Target: a bacterial catechol 2,3-dioxygenase-like lactoylglutathione lyase family enzyme.

Target sequence (residues cited without a prefix): MAMRRSFPTVLSDRLPETRDFYVDLLGFEVAFDSDWYVALRRSDRDAEHELALWAVGHELVPPPYRADPGGVILTFLVDDVDAVHAEARRLRIPVVAPPRDLFHGRRQMLVTDPNGMLVEVSSPSTPSPAFAAEIRRRGRAPETTG

Starting antibody Fv (heavy chain H: and light chain L:, each numbered sequentially): VH: QVQLQESGPGLVKPSETLSLTCTVSGFSITPYAIHWVRQAPGKGLEWLGVIDGEGDSYYNTPFTSRLTISVDTSKNQFSLKLSSVTAADTAVYYCARQSFAYLEHWGQGTLVTVSS VL: EIVLTQSPDFQSVTPKEKVTITCRASQSLQNKFHWYQQKPDQSPKLLIKHIFFLMSGIPSRFSGSGSGTDFTLTINSLEAEDAATYYCQQAQSEVWTFGQGTKLEIK

A model of the two together, with the target as the first chain:
Amino acid sequence: MAMRRSFPTVLSDRLPETRDFYVDLLGFEVAFDSDWYVALRRSDRDAEHELALWAVGHELVPPPYRADPGGVILTFLVDDVDAVHAEARRLRIPVVAPPRDLFHGRRQMLVTDPNGMLVEVSSPSTPSPAFAAEIRRRGRAPETTG
Amino acid sequence: QVQLQESGPGLVKPSETLSLTCTVSGFSITPYAIHWVRQAPGKGLEWLGVIDGEGDSYYNTPFTSRLTISVDTSKNQFSLKLSSVTAADTAVYYCARQSFAYLEHWGQGTLVTVSS
Amino acid sequence: EIVLTQSPDFQSVTPKEKVTITCRASQSLQNKFHWYQQKPDQSPKLLIKHIFFLMSGIPSRFSGSGSGTDFTLTINSLEAEDAATYYCQQAQSEVWTFGQGTKLEIK
Repeated sequence: MAMRRSFPTVLSDRLPETRDFYVDLLGFEVAFDSDWYVALRRSDRDAEHELALWAVGHELVPPPYRADPGGVILTFLVDDVDAVHAEARRLRIPVVAPPRDLFHGRRQMLVTDPNGMLVEVSSPSTPSPAFAAEIRRRGRAPETTG
Repeated sequence: QVQLQESGPGLVKPSETLSLTCTVSGFSITPYAIHWVRQAPGKGLEWLGVIDGEGDSYYNTPFTSRLTISVDTSKNQFSLKLSSVTAADTAVYYCARQSFAYLEHWGQGTLVTVSS
Repeated sequence: EIVLTQSPDFQSVTPKEKVTITCRASQSLQNKFHWYQQKPDQSPKLLIKHIFFLMSGIPSRFSGSGSGTDFTLTINSLEAEDAATYYCQQAQSEVWTFGQGTKLEIK
């Protein structure tokens, strides 16, 4: 059996604000909108990106799971995180960590959505020399001296 | 309940400085931004500028030399000063709260007339 | 600066007619495009956000469409209470701009 689609569903008690966050900051389009369910989609270079939002109190969410988000980071890899950061500042979206180059080759920004969901927006960067050397070592056949 | 209320003198003499306040309630000034928009009698809406509760601001280009927008968080107030006014500055002045990229909550507006 | 040009500037309309107001942007816009309604002696009221989405309490006879540089506000079966001035607005750039407005009057 083949997997046809996979996408996260964010639970929210403020669906309009959450929809606006992903539309305005990350350019998602609204494929479906209702009082309990929102489908967000974005198409780029033949890639399809999806995100769904559910009313956290909806009967389809079992009561033990009607909770604030935790233990998950939604990650969006983009061409230019600095442009997204400028937009986040213009939109007055709280920035948890401004863009910076991380050792593993991502220039990362962290923001929160209206529900407290941690959202990573990152673009490619140059890995640290130490990390690049480690990757080269792991990517080679073991040297034998003997 | 989100509320915004503009207030000011109503009449200002040419060459003087127009001063207005926008008093807000029903939300924390930080992290929200307030926009100032004006409308001359019988004319359209003209965007003047924006400021947030931390004082970060941006002005429409024609007004950069005459306009100052400020915030006083202890009074829940935003202020606008426009120097060297002429009759062309006669307008209803609105403050409005930014939600993402749109203005959902508006004050009722205050008319300022520039006249001798 | 992104200039928004509305058409028409003014239209005298009969109740139950379909009314179309256009807004052309001087450069391509994405989602940060909105419509406001302003009735006489009132503050502007956000009518449609993000091109298509009616604000709560706005009748379904209002709709928005468009993309790129061309956007349209449509009123299906106009009612007398719709007599107002309508403004398009963009927030894509640092400087926000409004169209010059379209005034609808009931004949």

All structures and binding outcomes here are model predictions, and experiments might show something different.

## Round 1: CDR-H1 and CDR-H3

The verdict on H:P31→D with H:Q98→R was a severely impaired binder, as predicted against the starting baseline. H:P31 had only grazed R92, while H:Q98 had hydrogen-bonded to the backbone of R90. The variant could not be placed reliably, so its contacts were unknown. A longer, positive side chain near R90 and R92 may have been repelled, though the aspartate could also have contributed. Neither mutation was kept.

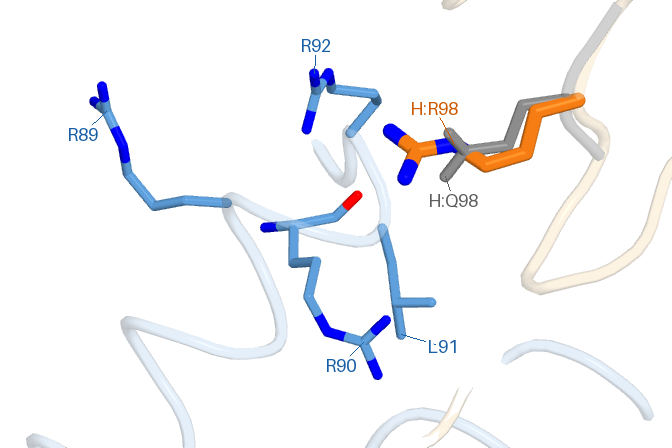
H:Q98→R overlaid on the baseline pose near R89, R90, L91 and R92, with the old side chain gray, the new one orange and target residues blue. Throughout, dashed lines are the polar contacts of just the one model drawn; the discussion ignores those that don't recur across predictions.

## Round 2: CDR-L1 and CDR-L3

In predicted binding, L:N31→Q with L:A91→F was an improvement over the baseline. L:N31 had rested against V23. The longer glutamine kept that contact, reached E29 and hydrogen-bonded to the backbone of F28. L:F91 preserved alanine's backbone hydrogen bond to R90 and added ring packing against R90 and L91. Elsewhere, L:H50 gained a hydrogen bond to D20, and L:F53 met D33. Either larger side chain could have helped by covering more of the target, and both entered the baseline.

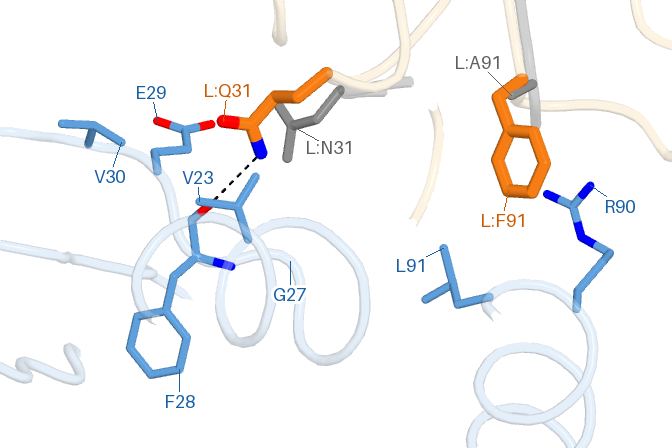
L:N31→Q and L:A91→F with target residues V23, F28, E29, R90 and L91.

## Round 3: CDR-H3 and CDR-L1

Relative to the baseline, H:Y102→K with L:K32→M seemed to disfavor complex formation strongly in the model. H:Y102 had packed against D20 and hydrogen-bonded to it. L:K32 had lain against D24, bonded to its backbone and formed a salt bridge with E87. No dependable pose emerged. Methionine lacks lysine's charged, hydrogen-bonding tip, and lysine lacks tyrosine's flat ring, so either loss could have mattered. Both mutations were dropped.

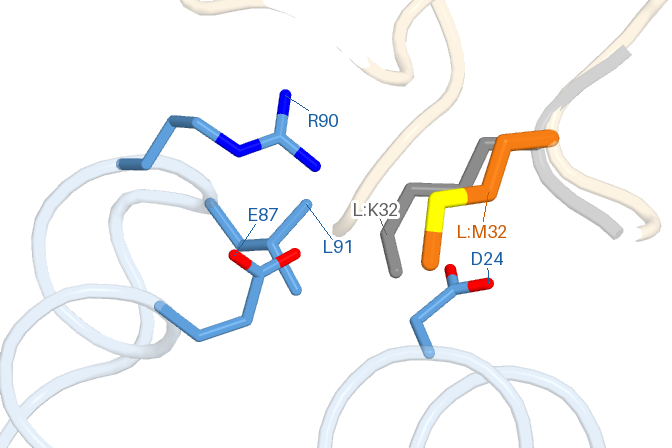
L:K32→M with target residues D24, E87, R90 and L91.

## Round 4: CDR-H1 and CDR-H2

H:P31→I with H:V50→L made the computed interaction weaker than the baseline's. Both positions only brushed R92, before and after, and H:E54 even gained a salt bridge with R89. The contacts did not explain the decline, and the baseline stayed unchanged.

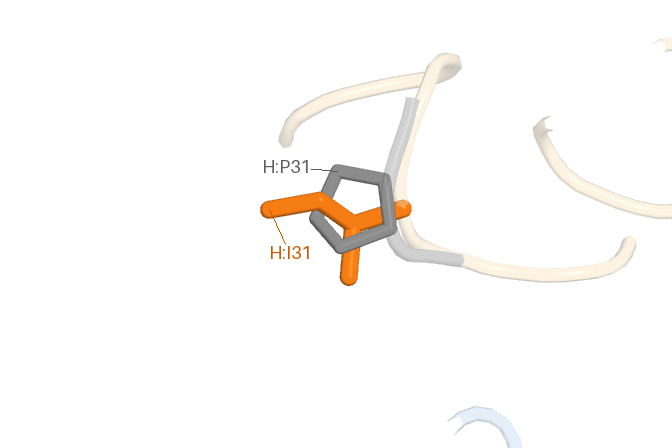
H:P31→I, with no target residue near enough to be drawn.

## Round 5: CDR-L1 and CDR-L3

Together, L:Q31→I, L:K32→D and L:F91→D pushed predicted binding far below the baseline. The variant had no trustworthy placement, leaving only chemical inference. Isoleucine could not reproduce glutamine's hydrogen bond to F28, and L:D91 had no ring to lay against R90 and L91. L:D32 also reversed the charge facing D24 and E87, plausibly turning attraction into repulsion. None was carried forward.

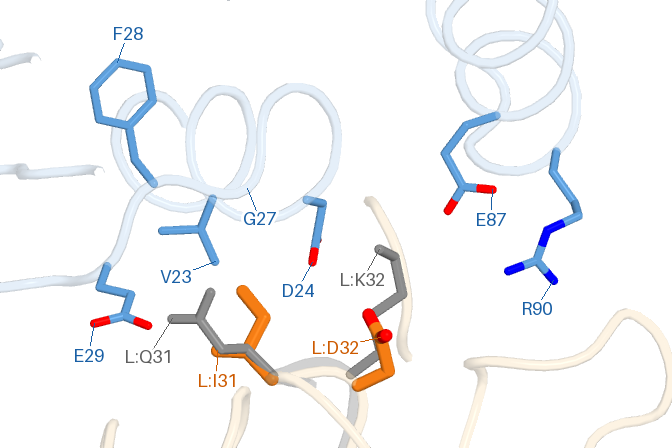
L:Q31→I and L:K32→D superimposed on the baseline pose near V23, D24, F28, E29 and E87.

## Round 6: The heavy-chain loops

For H:A33→Q, H:D52→Y and H:F100→K, the predicted verdict was a much poorer binder than the baseline. H:A33 in CDR-H1 had packed against R92, and H:D52 in CDR-H2 had paired with its charge. H:F100 in CDR-H3 had nestled against D20, F21 and I93. The new arrangement was unresolved. Crowding near R92, loss of the salt bridge and a charge placed against hydrophobic F21 and I93 were all possible causes. The set was discarded.

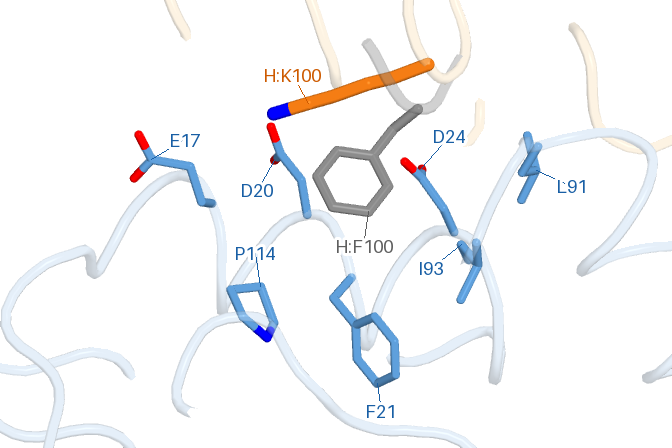
H:F100→K among target residues E17, D20, F21, D24 and I93.

## Round 7: CDR-L1 and CDR-L3

In terms of modelled binding, L:Q31→P with L:S93→D was a large step backward from the baseline. L:Q31 had contacted V23, E29 and the F28 backbone, while the L:S93 backbone had hydrogen-bonded to R90. The model found no convincing pose. Proline removed the side-chain amide and may have distorted CDR-L1, while aspartate may have unsettled CDR-L3 despite the nearby arginine. Neither was retained.

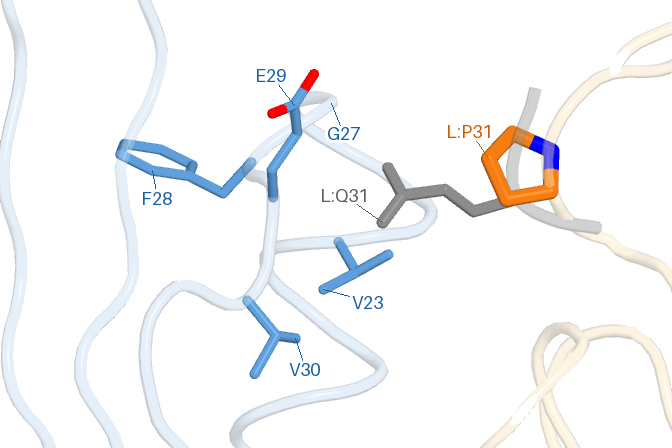
L:Q31→P beside target residues V23, G27, F28, E29 and V30.

## Round 8: CDR-H3 and CDR-L2

H:A101→W with L:H50→R appeared in the prediction to make complex formation far less favorable than for the baseline. H:A101 had made only glancing contact with D24 and L91, whereas L:H50 had packed against and hydrogen-bonded to D20 and D24. New contacts could not be assigned with confidence. Arginine's charge would seem to suit those aspartates, so its length or the bulk of tryptophan may have been the problem. The baseline stood.

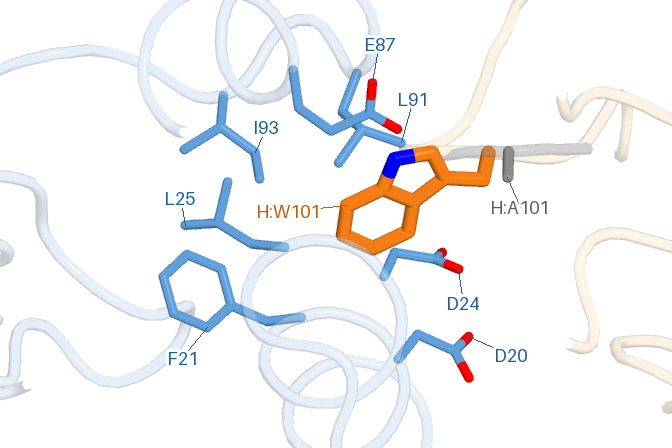
H:A101→W laid onto the baseline pose near D20, F21, D24, L25 and L91.

## Round 9: CDR-L2 and CDR-L3

Relative to the baseline, L:F53→L with L:F91→G made the predicted interaction much stronger. Leucine kept phenylalanine's contacts with R19, V30 and D33. Glycine held the backbone hydrogen bond to R90 but gave up the ring packing. Meanwhile, H:F100 reached D24, and L:K32 settled against L91, though close to the positive R90. These shifts did not readily explain so large a gain. Leucine may have fitted its patch better, but it was not tested alone. Both mutations joined the baseline.

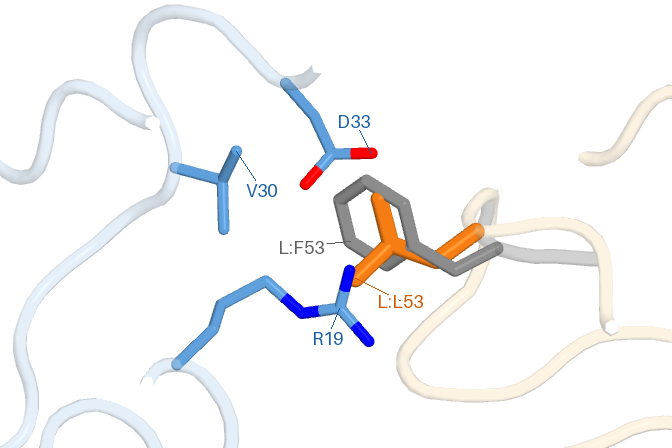
L:F53→L with target residues R19, V30 and D33.

## Round 10: CDR-H3 and CDR-L1

H:A101→S with L:Q31→M pushed predicted binding essentially neither up nor down from the baseline. Where alanine had hardly met D24, serine hydrogen-bonded to it through both backbone and hydroxyl. Methionine kept the packing against V23 and E29 but lost glutamine's bond to F28, and the salt bridge from H:D56 to R92 also disappeared. Gains and losses may have cancelled, and the baseline was left as it was.

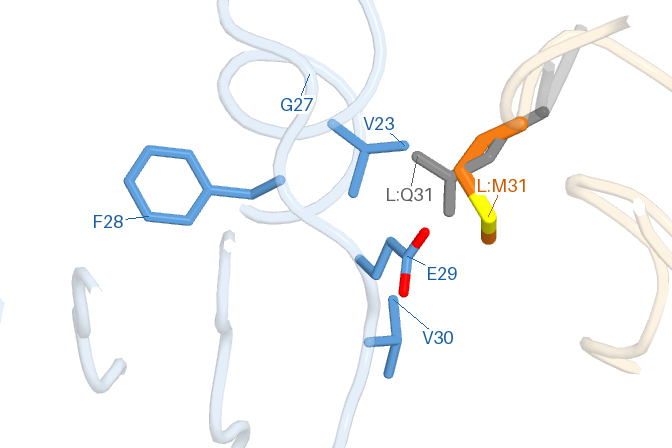
L:Q31→M beside target residues V23, G27, F28, E29 and V30.

## Round 11: CDR-L2 and CDR-L3

The computed verdict on L:F52→I, L:L53→V and L:S93→G was an impaired binder relative to the baseline. L:I52 still touched V30, and L:G93 kept the backbone bond to R90. The shorter L:V53 retained R19 and V30 but no longer reached D33. Elsewhere, H:D56 lost its salt bridge with R92, L:Q31 its bond to F28, and L:E94 its packing against R90. The scattered losses suggested a looser overall fit, and the mutations were set aside.

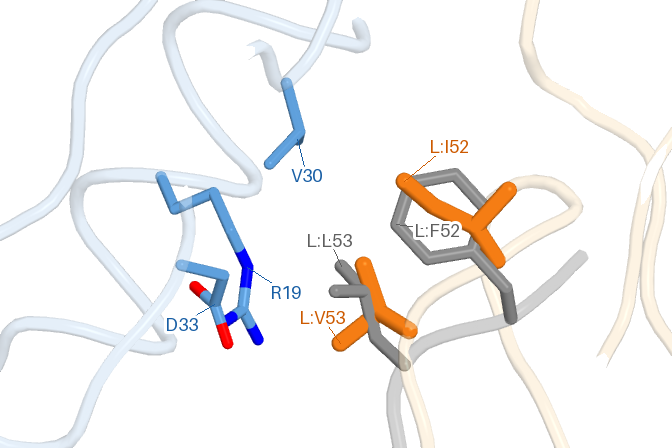
L:L53→V and L:F52→I with target residues R19, V30 and D33.

## Round 12: CDR-H3, CDR-L1 and CDR-L3

In expected binding, the combination of H:A101→S, L:Q31→M and L:G91→F improved on the baseline. Serine again bonded to D24, and methionine packed against V23 and E29 without the F28 bond. L:F91 restored packing against R90 and L91, L:E94 gained a salt bridge with R90, and L:K32 no longer sat beside that arginine or touched L91.

Only L:G91→F separated this variant from round 10, so the ring appeared to supply the gain in this setting. That also pointed indirectly to L:F53→L as the helpful mutation in round 9. All three mutations were carried forward.

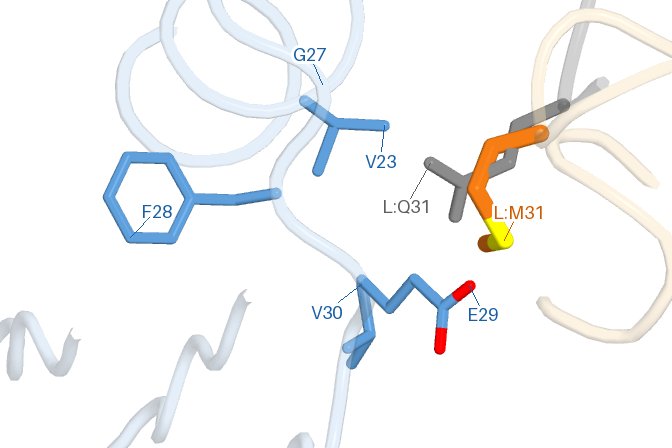
L:Q31→M with target residues V23, F28, E29 and V30.

## Round 13: CDR-L3

Relative to the baseline, L:F91→G with L:E94→T seemed to disfavor the modelled complex. Glycine again kept the backbone bond but lost the packing against R90 and L91. Threonine scarcely reached R90, where glutamate had provided packing and a salt bridge. L:Q92 gained a backbone hydrogen bond to R90, but L:K32 was once more near that like charge. A poorer hold on R90 was the likely cause, and neither mutation was adopted.

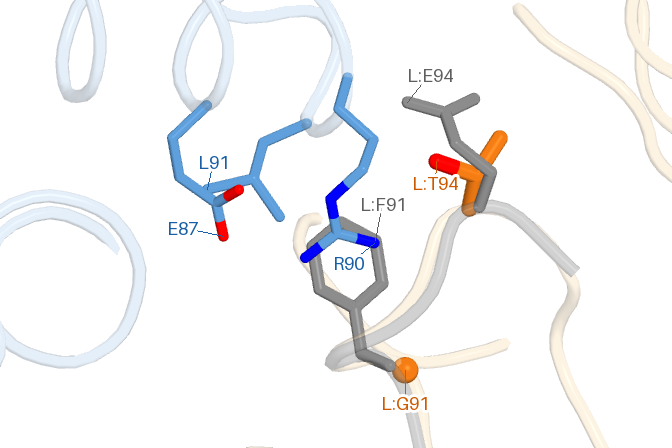
L:F91→G and L:E94→T with target residues E87, R90 and L91.

## Round 14: CDR-L1 and CDR-L3

L:K32→H, L:F91→E and L:S93→E drove predicted binding sharply downward from the baseline. L:K32 had linked D24 and E87, L:F91 had covered R90 and L91, and the L:S93 backbone had bonded to R90. No reliable complex was obtained. Histidine, shorter and mostly neutral, probably could not replace the salt bridge, and the added glutamates may have been repelled by acidic residues near R90. The mutations were rejected.

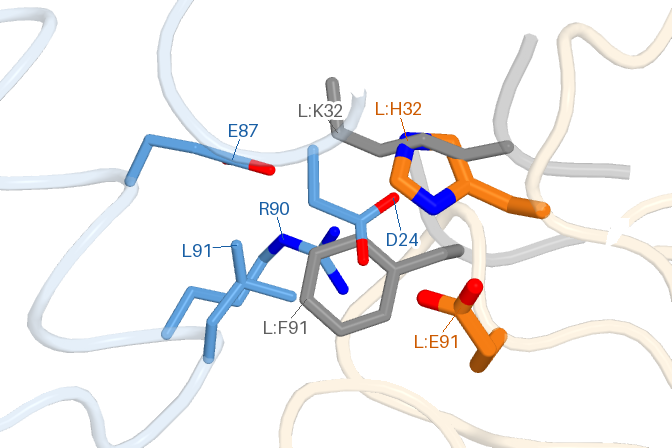
L:F91→E and L:K32→H with target residues D24, E87, R90 and L91.

## What the predictions favored

The best design came from round 12. It carried H:A101→S, L:N31→M, L:F53→L and L:A91→F, and was predicted to bind far better than the start.

Final sequence: VH: QVQLQESGPGLVKPSETLSLTCTVSGFSITPYAIHWVRQAPGKGLEWLGVIDGEGDSYYNTPFTSRLTISVDTSKNQFSLKLSSVTAADTAVYYCARQSFSYLEHWGQGTLVTVSS VL: EIVLTQSPDFQSVTPKEKVTITCRASQSLQMKFHWYQQKPDQSPKLLIKHIFLLMSGIPSRFSGSGSGTDFTLTINSLEAEDAATYYCQQFQSEVWTFGQGTKLEIK

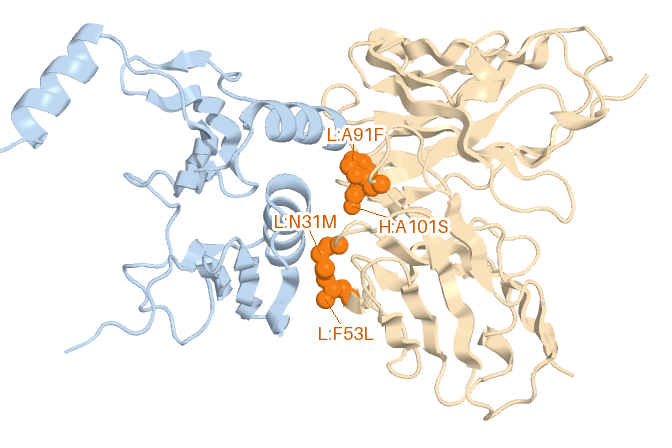
The whole final complex, with the target pale blue, the binder pale orange and side chains that differ from the start as orange spheres.

The predictions favored hydrogen-bond donors facing the acidic D20, D24 and E87: lysine at L:32, histidine at L:50, tyrosine at H:102 and, optionally, serine in place of alanine at H:101. The basic R89, R90 and R92 were met by carboxylates at H:52, H:56 and L:94, with further hydrogen bonds to R90 from H:Q98 and the CDR-L3 backbone. The favored packing came from phenylalanine at H:100 against F21 and I93, phenylalanine at L:91 against R90 and L91, leucine at L:53, and glutamine or methionine at L:31.

The predictions disfavored combinations that replaced L:K32, put acids at L:91 or L:93, introduced positive charge or tryptophan into CDR-H3, altered H:P31, or placed proline at L:31. Each of these came with other mutations, so their individual costs remained uncertain.